Mutating a minibinder against the heme-binding domain of sulfite oxidase

The target was the cytochrome b5 heme-binding domain of mouse mitochondrial sulfite oxidase.

Target sequence: PRMYSKEDVRSHNNPKTGVWVTLGSEVFDVTKFVDLHPGGPSKLMLAAGGPLEPFWALYAVHNQPHVRELLAEYKIGELN

Starting binder: MTRKEKYIRLAEVGKKIAKRHGASMFENKLENVLKNADKKLSDPDDIMELLLIGLAVVYWYEDEAKSEEDKKDIKELKKLLEELQ

Structure prediction before any mutation:
């Protein structure tokens, strides 16, 4: 798989550069998903350029199995 | 410390850690909390965002802490997060 640093992910925190997030060691480009997110784009942007786990811990609804399946199509690589 | 003081300290410590690790987005959001504490800490959504950022800082940088100062700050942040959750 393609390997990315946390700095790579942090720099992708807006629609112009792209919106990337991590889950575990996996990196996802969710730029095209931002406007489709069921909780609205402002909630997803809280996680932009960072890990999803804290977001899921605070907003338990997004920790459902179907969210992992949805994310799979946006995977672009893994963290170093 | 009061609960409000713990939130402020969380933002202060989180900002220091974020700055050391080049996490400018986290740093800027935490600075905004410090500059607007009365408003931010009275809004449940803003408090949740603050907690999210604190947890993300720990999640990503705990294992990258190399200096004694960074390790000490990480430990303090974790303690504050435990107390505020």
């Amino acid at each position: 798989p393609r390997m990315y640093s946390k700095e790579d992910v942090r720099s992708h925190n807006n629609p112009k550069t792209g919106v990337w997030v991590t889950l575990g060691s996996e990196v996802f480009d969710v730029t095209k998903f931002v406007d489709l997110h069921p909780g609205g784009p402002s909630k997803l942007m809280l996680a932009a350029g960072g890990p999803l786990e804290p977001f899921w811990a605070l907003y338990a609804v997004h920790n459902q199995p179907h969210v992992r399946e949805l994310l799979a199509e946006y995977k672009i690589g893994e963290l170093n | 410390m009061t609960r409000k003081e713990k939130y402020i300290r969380l933002a202060e410590v989180g900002k220091k850690i974020a700055k050391r690790h080049g996490a400018s987005m986290f740093e800027n959001k935490l600075e905004n909390v410090l500059k607007n504490a009365d408003k931010k800490l009275s809004d449940p959504d803003d408090i949740m965002e603050l907690l999210l950022i604190g947890l993300a800082v720990v999640y990503w940088y705990e294992d990258e802490a190399k200096s004694e100062e960074d390790k000490k700050d990480i430990k303090e942040l974790k303690k504050l997060l435990e107390e505020l959750q």

All structures and binding effects described here were computed, not measured.

Step 1. The mutation evaluated was M to Y at position 48, in binder helix 4, and the result was predicted to bind about as tightly as the starting design. M48 had rested against target L58 and Y59. The tyrosine kept both contacts and hydrogen-bonded to the backbone of both residues, while binder M25 reached target G49 and binder L51 reached target L58. These extra contacts brought no clear benefit, so the starting design remained the current lead.

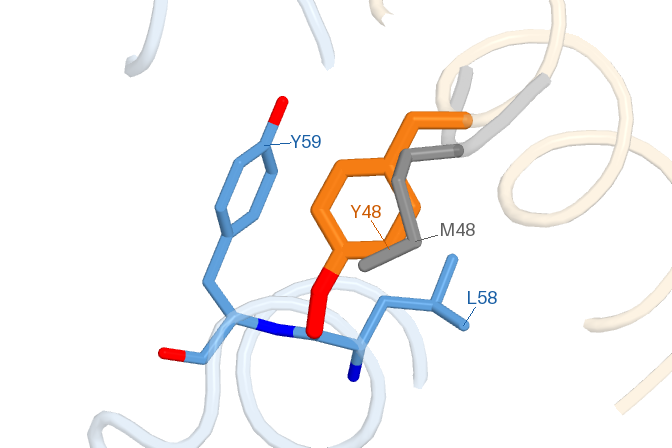
M to Y at position 48 beside target L58 and Y59, with the old side chain gray, the new one orange and target residues blue. Only one of the repeated predictions is pictured each time, with dashes for its possible hydrogen bonds; the text goes by what most predictions agree on, which may be fewer bonds.

Step 2. The variant with S to K at position 24 and M to I at position 48 showed no gain and no loss in predicted binding, and was set aside. S24, in binder helix 2, had made no lasting contact with the target. Isoleucine preserved the hydrophobic character of M48, but the complex could not be modelled reliably, so whether it still met target L58 and Y59 was unknown.

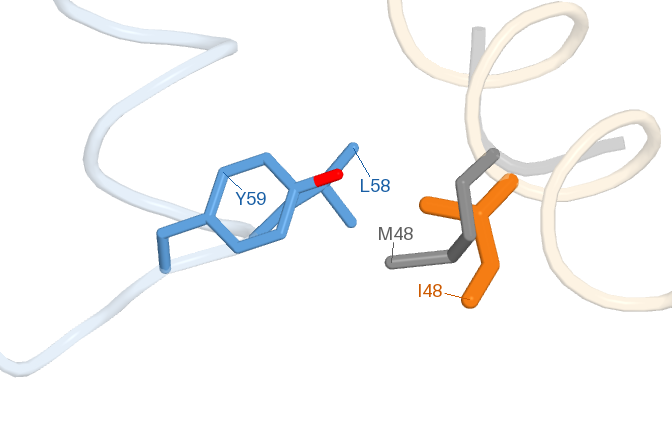
M to I at position 48, with target L58 and Y59.

Step 3. The variant with A to F at position 56, Y to H at position 59 and E to Q at position 64 probably bound worse, according to the prediction. Binder A56 and Y59 had both touched target P51, the tyrosine had hydrogen-bonded to target E53, and binder E64 had formed a salt bridge with target K6. Added bulk, a shorter ring or the lost charge could each have hurt, but no dependable structure emerged to distinguish them.

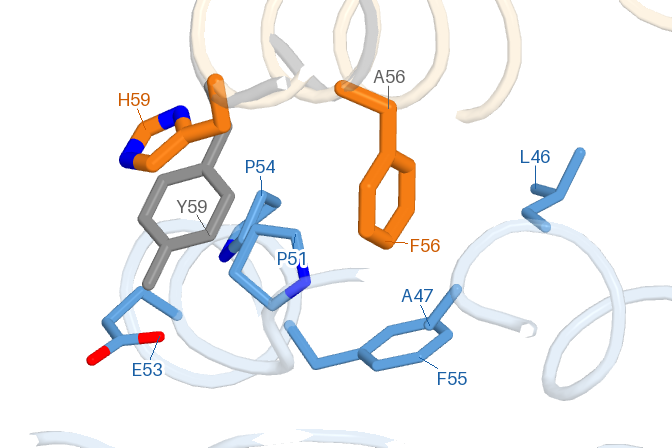
A to F at position 56 and Y to H at position 59 near target P51, E53 and P54, with the old binder overlaid on the new pose.

Step 4. It was Y to I at position 59 that was tested, and the result was a slightly looser predicted binder than the current lead. Its placement on the target was uncertain. Isoleucine has neither a flat ring to lay against target P51 nor a hydroxyl to offer target E53, which may explain the small loss.

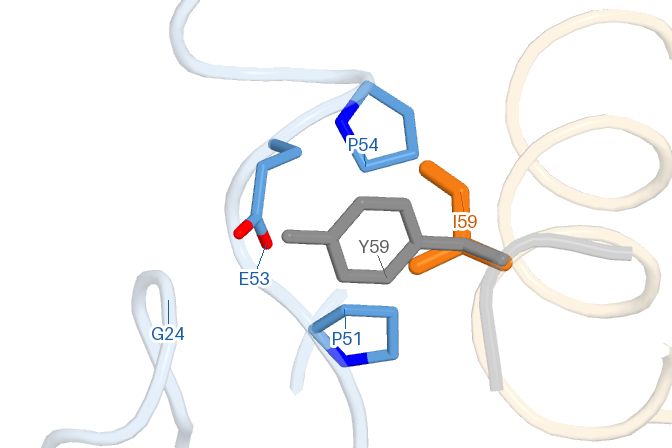
Y to I at position 59, with target G24, P51, E53 and P54.

Step 5. The variant with L to M at position 52 and Y to Q at position 61 was one to drop, with weaker predicted binding. Binder L52 had sat in a hydrophobic patch formed by target L46, P54, F55 and L58, and binder Y61 had hydrogen-bonded to target R10. A more flexible methionine might have fitted the patch less well, or glutamine might have missed the arginine. The modelled complex was too uncertain to tell.

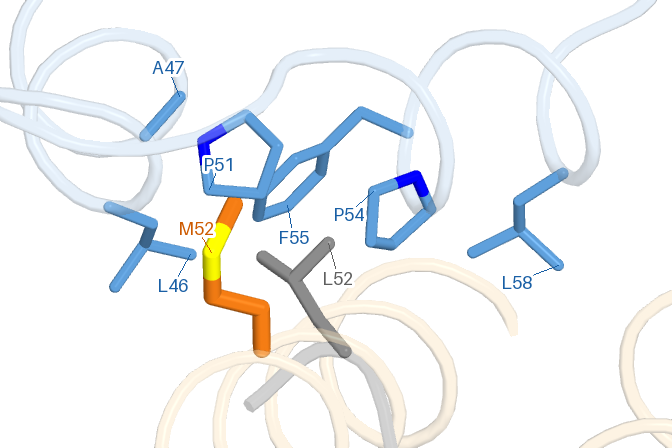
L to M at position 52, among target L46, P54, F55 and L58.

Step 6. The variant with W to I at position 60 was expected to bind worse. Binder W60 had spread across target K6, V9, R10, T22, G50 and P51, and its backbone had hydrogen-bonded to that K6. The variant found no well-defined position on the target, plausibly because isoleucine could not cover the same surface and offered no polar group in exchange.

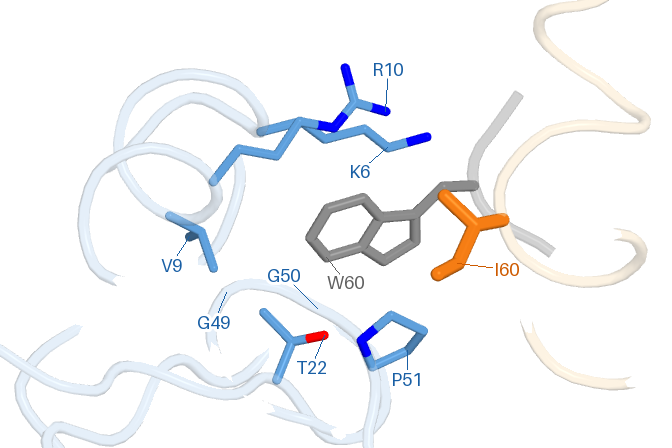
W to I at position 60, with target K6, V9, R10, T22 and P51.

Step 7. Under evaluation were A to P at position 37, L to I at position 52 and W to N at position 60, and the result was a looser predicted binder than the current lead. A37 had no stable target contact, but proline could have disrupted binder helix 3. The other mutations reshaped the side chain in the hydrophobic patch and removed the broad tryptophan ring. The binding geometry was unresolved, and no single mutation could be blamed.

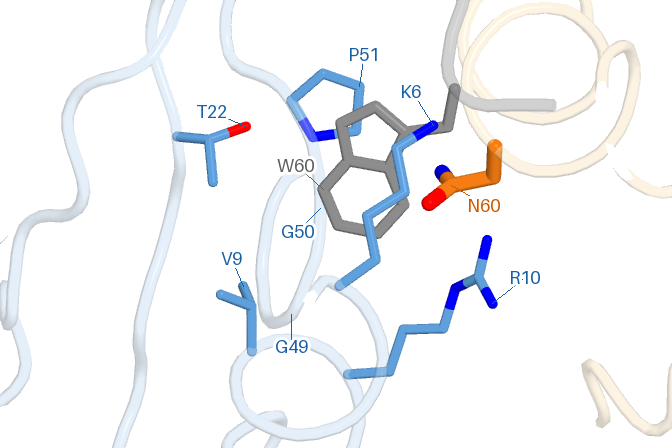
W to N at position 60, with target K6, V9, R10, T22 and P51.

Step 8. The variant with M to P at position 48, L to A at position 52 and W to N at position 60 was discarded, as its computed binding was worse. All three sites lay on the contact face of binder helix 4, and each lost hydrophobic bulk. Proline also lacks the backbone hydrogen that helices use for bonding. Either effect may have contributed, although no trustworthy complex was obtained.

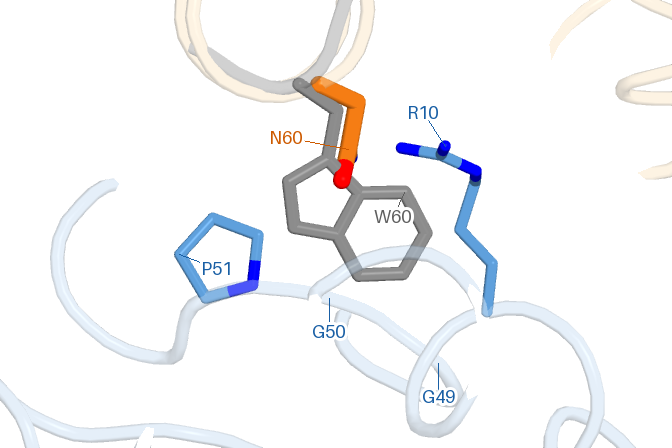
W to N at position 60 near target R10, G49, G50 and P51, with the old binder superposed on the new pose.

Step 9. The variant with Y to R at position 59 probably bound worse, by the computed estimate. Arginine could in principle have paired with target E53, but the prediction settled on no clear arrangement. Together with step 4, this suggested that the site preferred tyrosine's combination of ring and hydroxyl to either a simple hydrophobe or a positive charge.

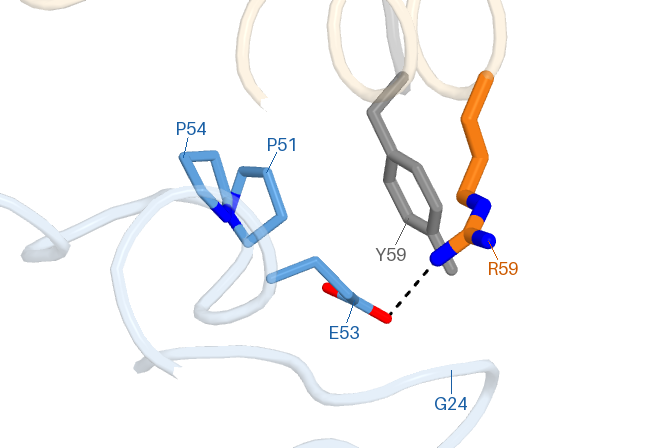
Y to R at position 59, with target G24, P51, E53 and P54.

Step 10. This step evaluated M to L at position 25, M to F at position 48 and E to W at position 49, and the binder was predicted to hold more loosely than the current lead. Binder M25 had touched target N13, while binder M48 and E49 had met target L58 and L46, respectively. Adjacent aromatic rings may have crowded the hydrophobic patch, but without a reliable structure this remained a guess.

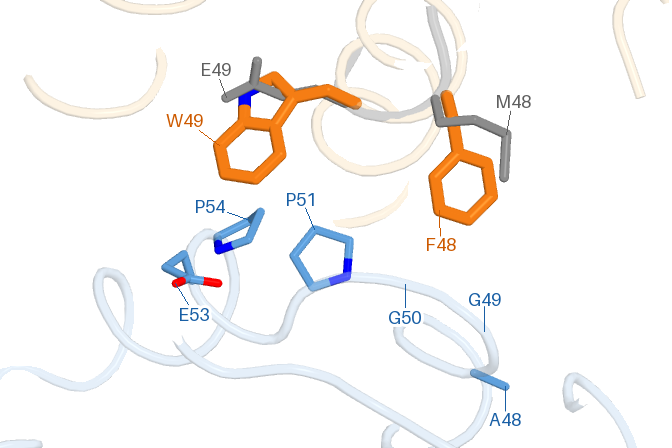
M to F at position 48 and E to W at position 49, with target A48, P51, E53 and P54 and the old binder overlaid on the new pose.

Step 11. The variant with H to Q at position 21, D to I at position 45 and E to D at position 64 was dropped for weaker predicted binding. Binder H21 and D45 had only grazed target R10 and K43, respectively, whereas binder E64 had paired with target K6. The shorter aspartate might have strained that pairing, but the new contacts were undetermined and the three effects could not be separated.

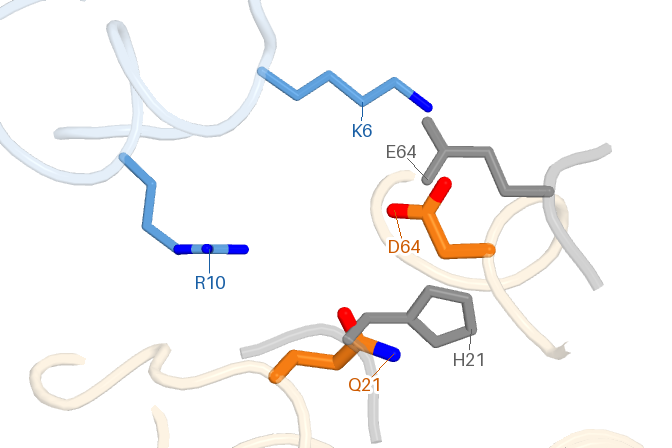
H to Q at position 21 and E to D at position 64, with target K6 and R10.

Step 12. The variant with M to S at position 25 and A to K at position 56 was expected to bind about equally well, and was not kept. The small serine only brushed target R10 and N13. The lysine retained the contact with target P51, reached target P54 and hydrogen-bonded to the backbone of target L46. Binder F26, L51 and Y59 also gained contacts. The cost of confining a long, charged side chain may have offset these additions.

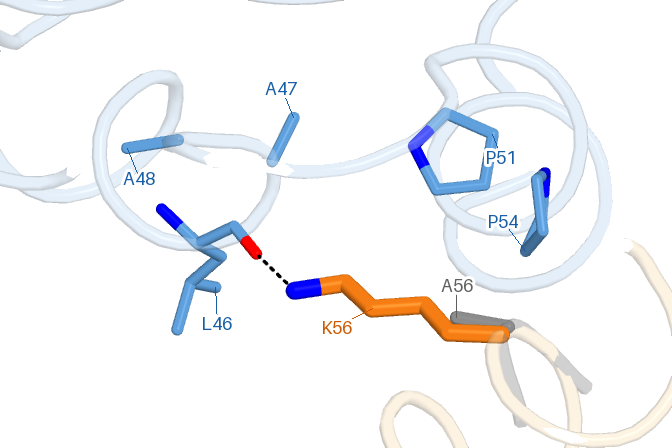
A to K at position 56, with target L46, A47, A48, P51 and P54.

Step 13. It was W to R at position 60 that was evaluated, and the result was a far tighter predicted binder, which became the current lead. In place of tryptophan's broad packing, arginine hydrogen-bonded to the backbone of target L46, A47 and A48, while its own backbone bonded to target R10. Those three residues lie where a target helix ends, and exposed carbonyl oxygens at such a site would suit a positively charged hydrogen-bond donor. The whole binder also shifted. Its M25 and K29 met target L46, and its E49 formed a salt bridge with target K43. In exchange, binder A56 left target P51, and binder Y59 and Y61 lost their hydrogen bonds to target E53 and R10. Capping the helix end plausibly anchored this new arrangement.

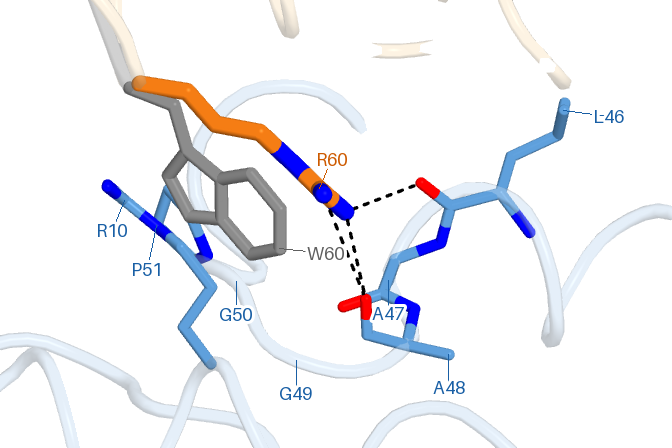
W to R at position 60 near target R10, L46, A47 and A48, with the old binder superposed on the new pose.

Step 14. The variant with M to K at position 48 and E to D at position 64 was a keeper, with slightly better predicted binding. Lysine's carbon chain still lay against target L58 and Y59, and its amine added a hydrogen bond to the backbone of that L58. Binder E64 had by now paired with target R10, and aspartate preserved the salt bridge. Binder I53 lost contact with target L46. Both mutations entered the current lead, though neither could be credited alone.

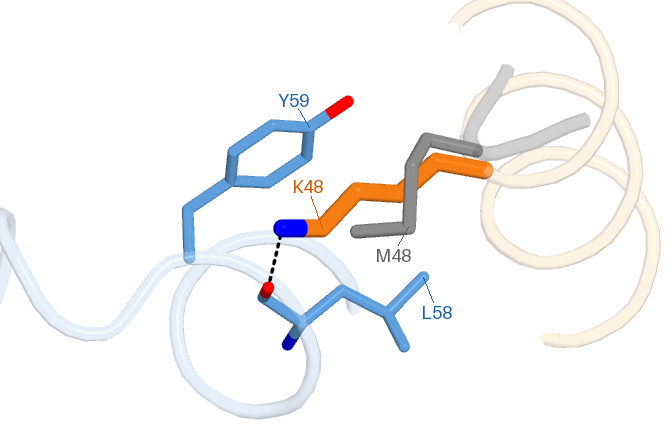
M to K at position 48, with target L58 and Y59.

Step 15. The variant with A to I at position 56 probably bound about equally well, as modelled. Alanine had scarcely reached target P54, whereas isoleucine pressed against target L46, P54 and F55. Binder E49, however, lost its packing against target L46, so the larger side chain may simply have traded one interaction for another. The current lead kept A56.

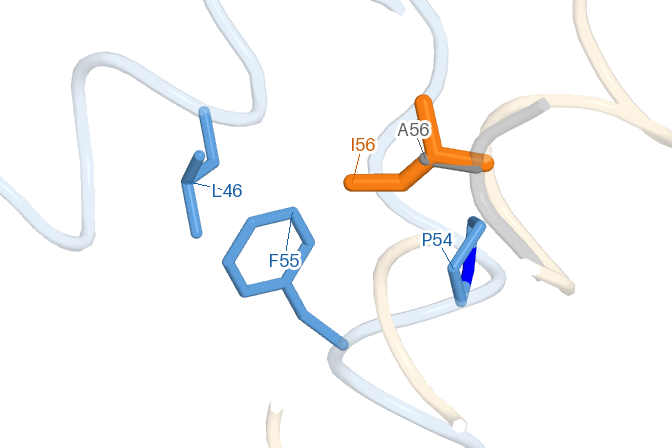
A to I at position 56, with target L46, P54 and F55.

Step 16. The mutations tested were E to I at position 49, L to A at position 51 and L to W at position 52, and they gave a far looser predicted binder than the current lead. No credible complex emerged. Isoleucine could not maintain the salt bridge to target K43, and alanine shortened a side chain that had skimmed target L58. Tryptophan may have been too large for leucine's place against target P54, F55 and L58. Their individual shares of the loss were unknown.

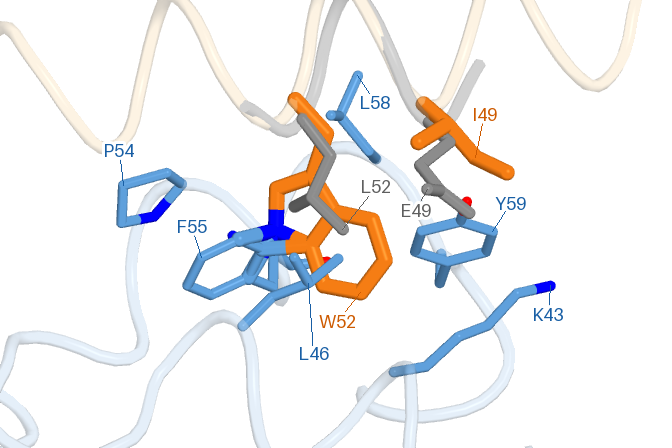
L to W at position 52 and E to I at position 49, with target K43, L46, P54, F55 and L58.

Step 17. The variant with R to N at position 60 was rejected, since it was predicted to bind worse. The backbone at binder position 60 bonded to target K6 and R10, but the hydrogen bonds to target L46, A47 and A48 disappeared. Binder D64 also came close to the like charge of target E7. This single mutation supported the inference that arginine's reach and charge mattered, and that a short, neutral amide could not replace them.

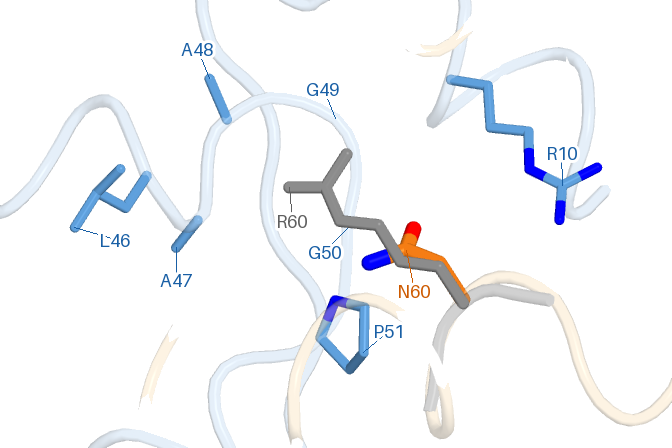
R to N at position 60, with target R10, L46, A47 and A48.

Step 18. The variant with S to K at position 24, M to L at position 25 and Q to M at position 85 was expected to bind better, and became the current lead. Binder K24, like the serine, made no persistent contact. Binder L25 kept the contact with target L46 but gave up target M45. At the binder's C terminus, where glutamine had found no steady partner, methionine settled against target L58, as did binder L51. Fuller burial of that target leucine was a plausible cause, although no mutation was tested alone.

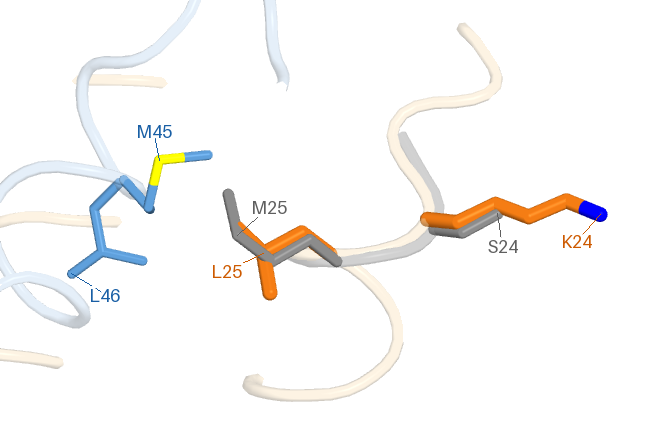
M to L at position 25 and S to K at position 24, with target M45 and L46.

Step 19. It was K to L at position 48, with M to V at position 85, that was evaluated, and the result was a looser predicted binder than the current lead. Leucine lost the hydrogen bond to the backbone of target L58 and made only glancing contact with target L58 and Y59. Valine still met target L58, but binder F26 lost target L46 and binder L52 lost target Y59. The contacts pointed toward position 48 without clearing the valine, and neither mutation was kept.

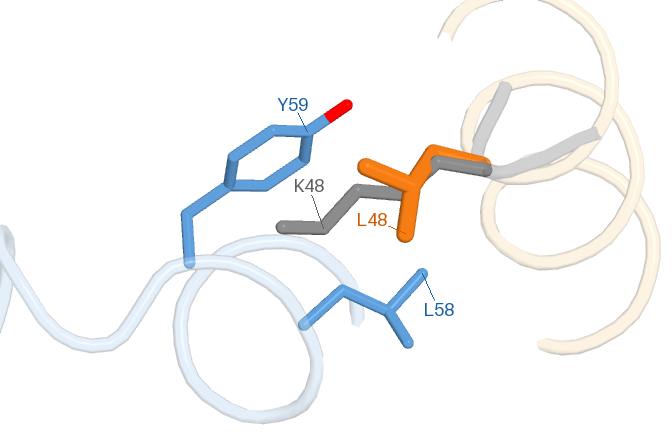
K to L at position 48, with target L58 and Y59.

The best design overall came from step 18 and was predicted to bind far better than the start. It carried S to K at position 24, M to L at position 25, M to K at position 48, W to R at position 60, E to D at position 64 and Q to M at position 85.

Final binder: MTRKEKYIRLAEVGKKIAKRHGAKLFENKLENVLKNADKKLSDPDDIKELLLIGLAVVYRYEDDAKSEEDKKDIKELKKLLEELM

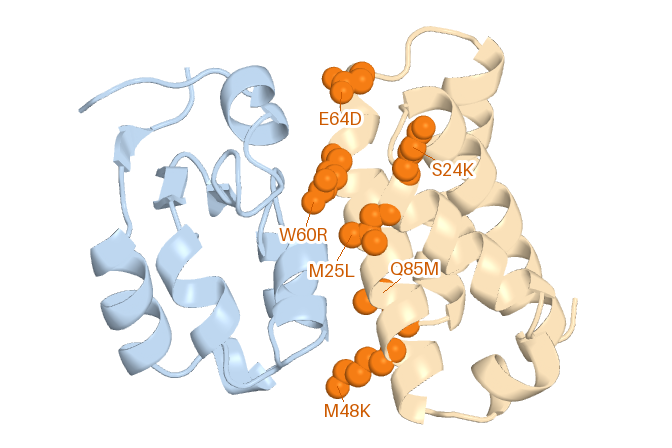
The whole final complex, with the target pale blue, the binder pale orange and side chains that differ from the start shown as orange spheres.

Against this target, the predictions most clearly favored arginine at binder position 60, donating hydrogen bonds to the backbone of target L46, A47 and A48. They also favored hydrophobic cover for the neighboring patch. Binder L52 and L55 lay on target P54 and L58, binder L51 and M85 joined them at that leucine, and binder L25, F26 and K29 surrounded target L46. Tyrosine was preferred at binder position 59, against target P51 and E53, although alternatives were tried only before the binder shifted. At the edges, the favored design had acidic side chains at position 49, facing target K43, and position 64, facing target K6 and R10. Its K48 bonded to the backbone of target L58, though a similar bond from tyrosine had brought no gain.

The predictions disfavored isoleucine or asparagine at binder position 60, and arginine or, more mildly, isoleucine at position 59. Every variant that replaced binder L52 or put proline in a helix also fared worse, always alongside other mutations. Enlarging binder A56 could add contacts, but it never improved predicted binding.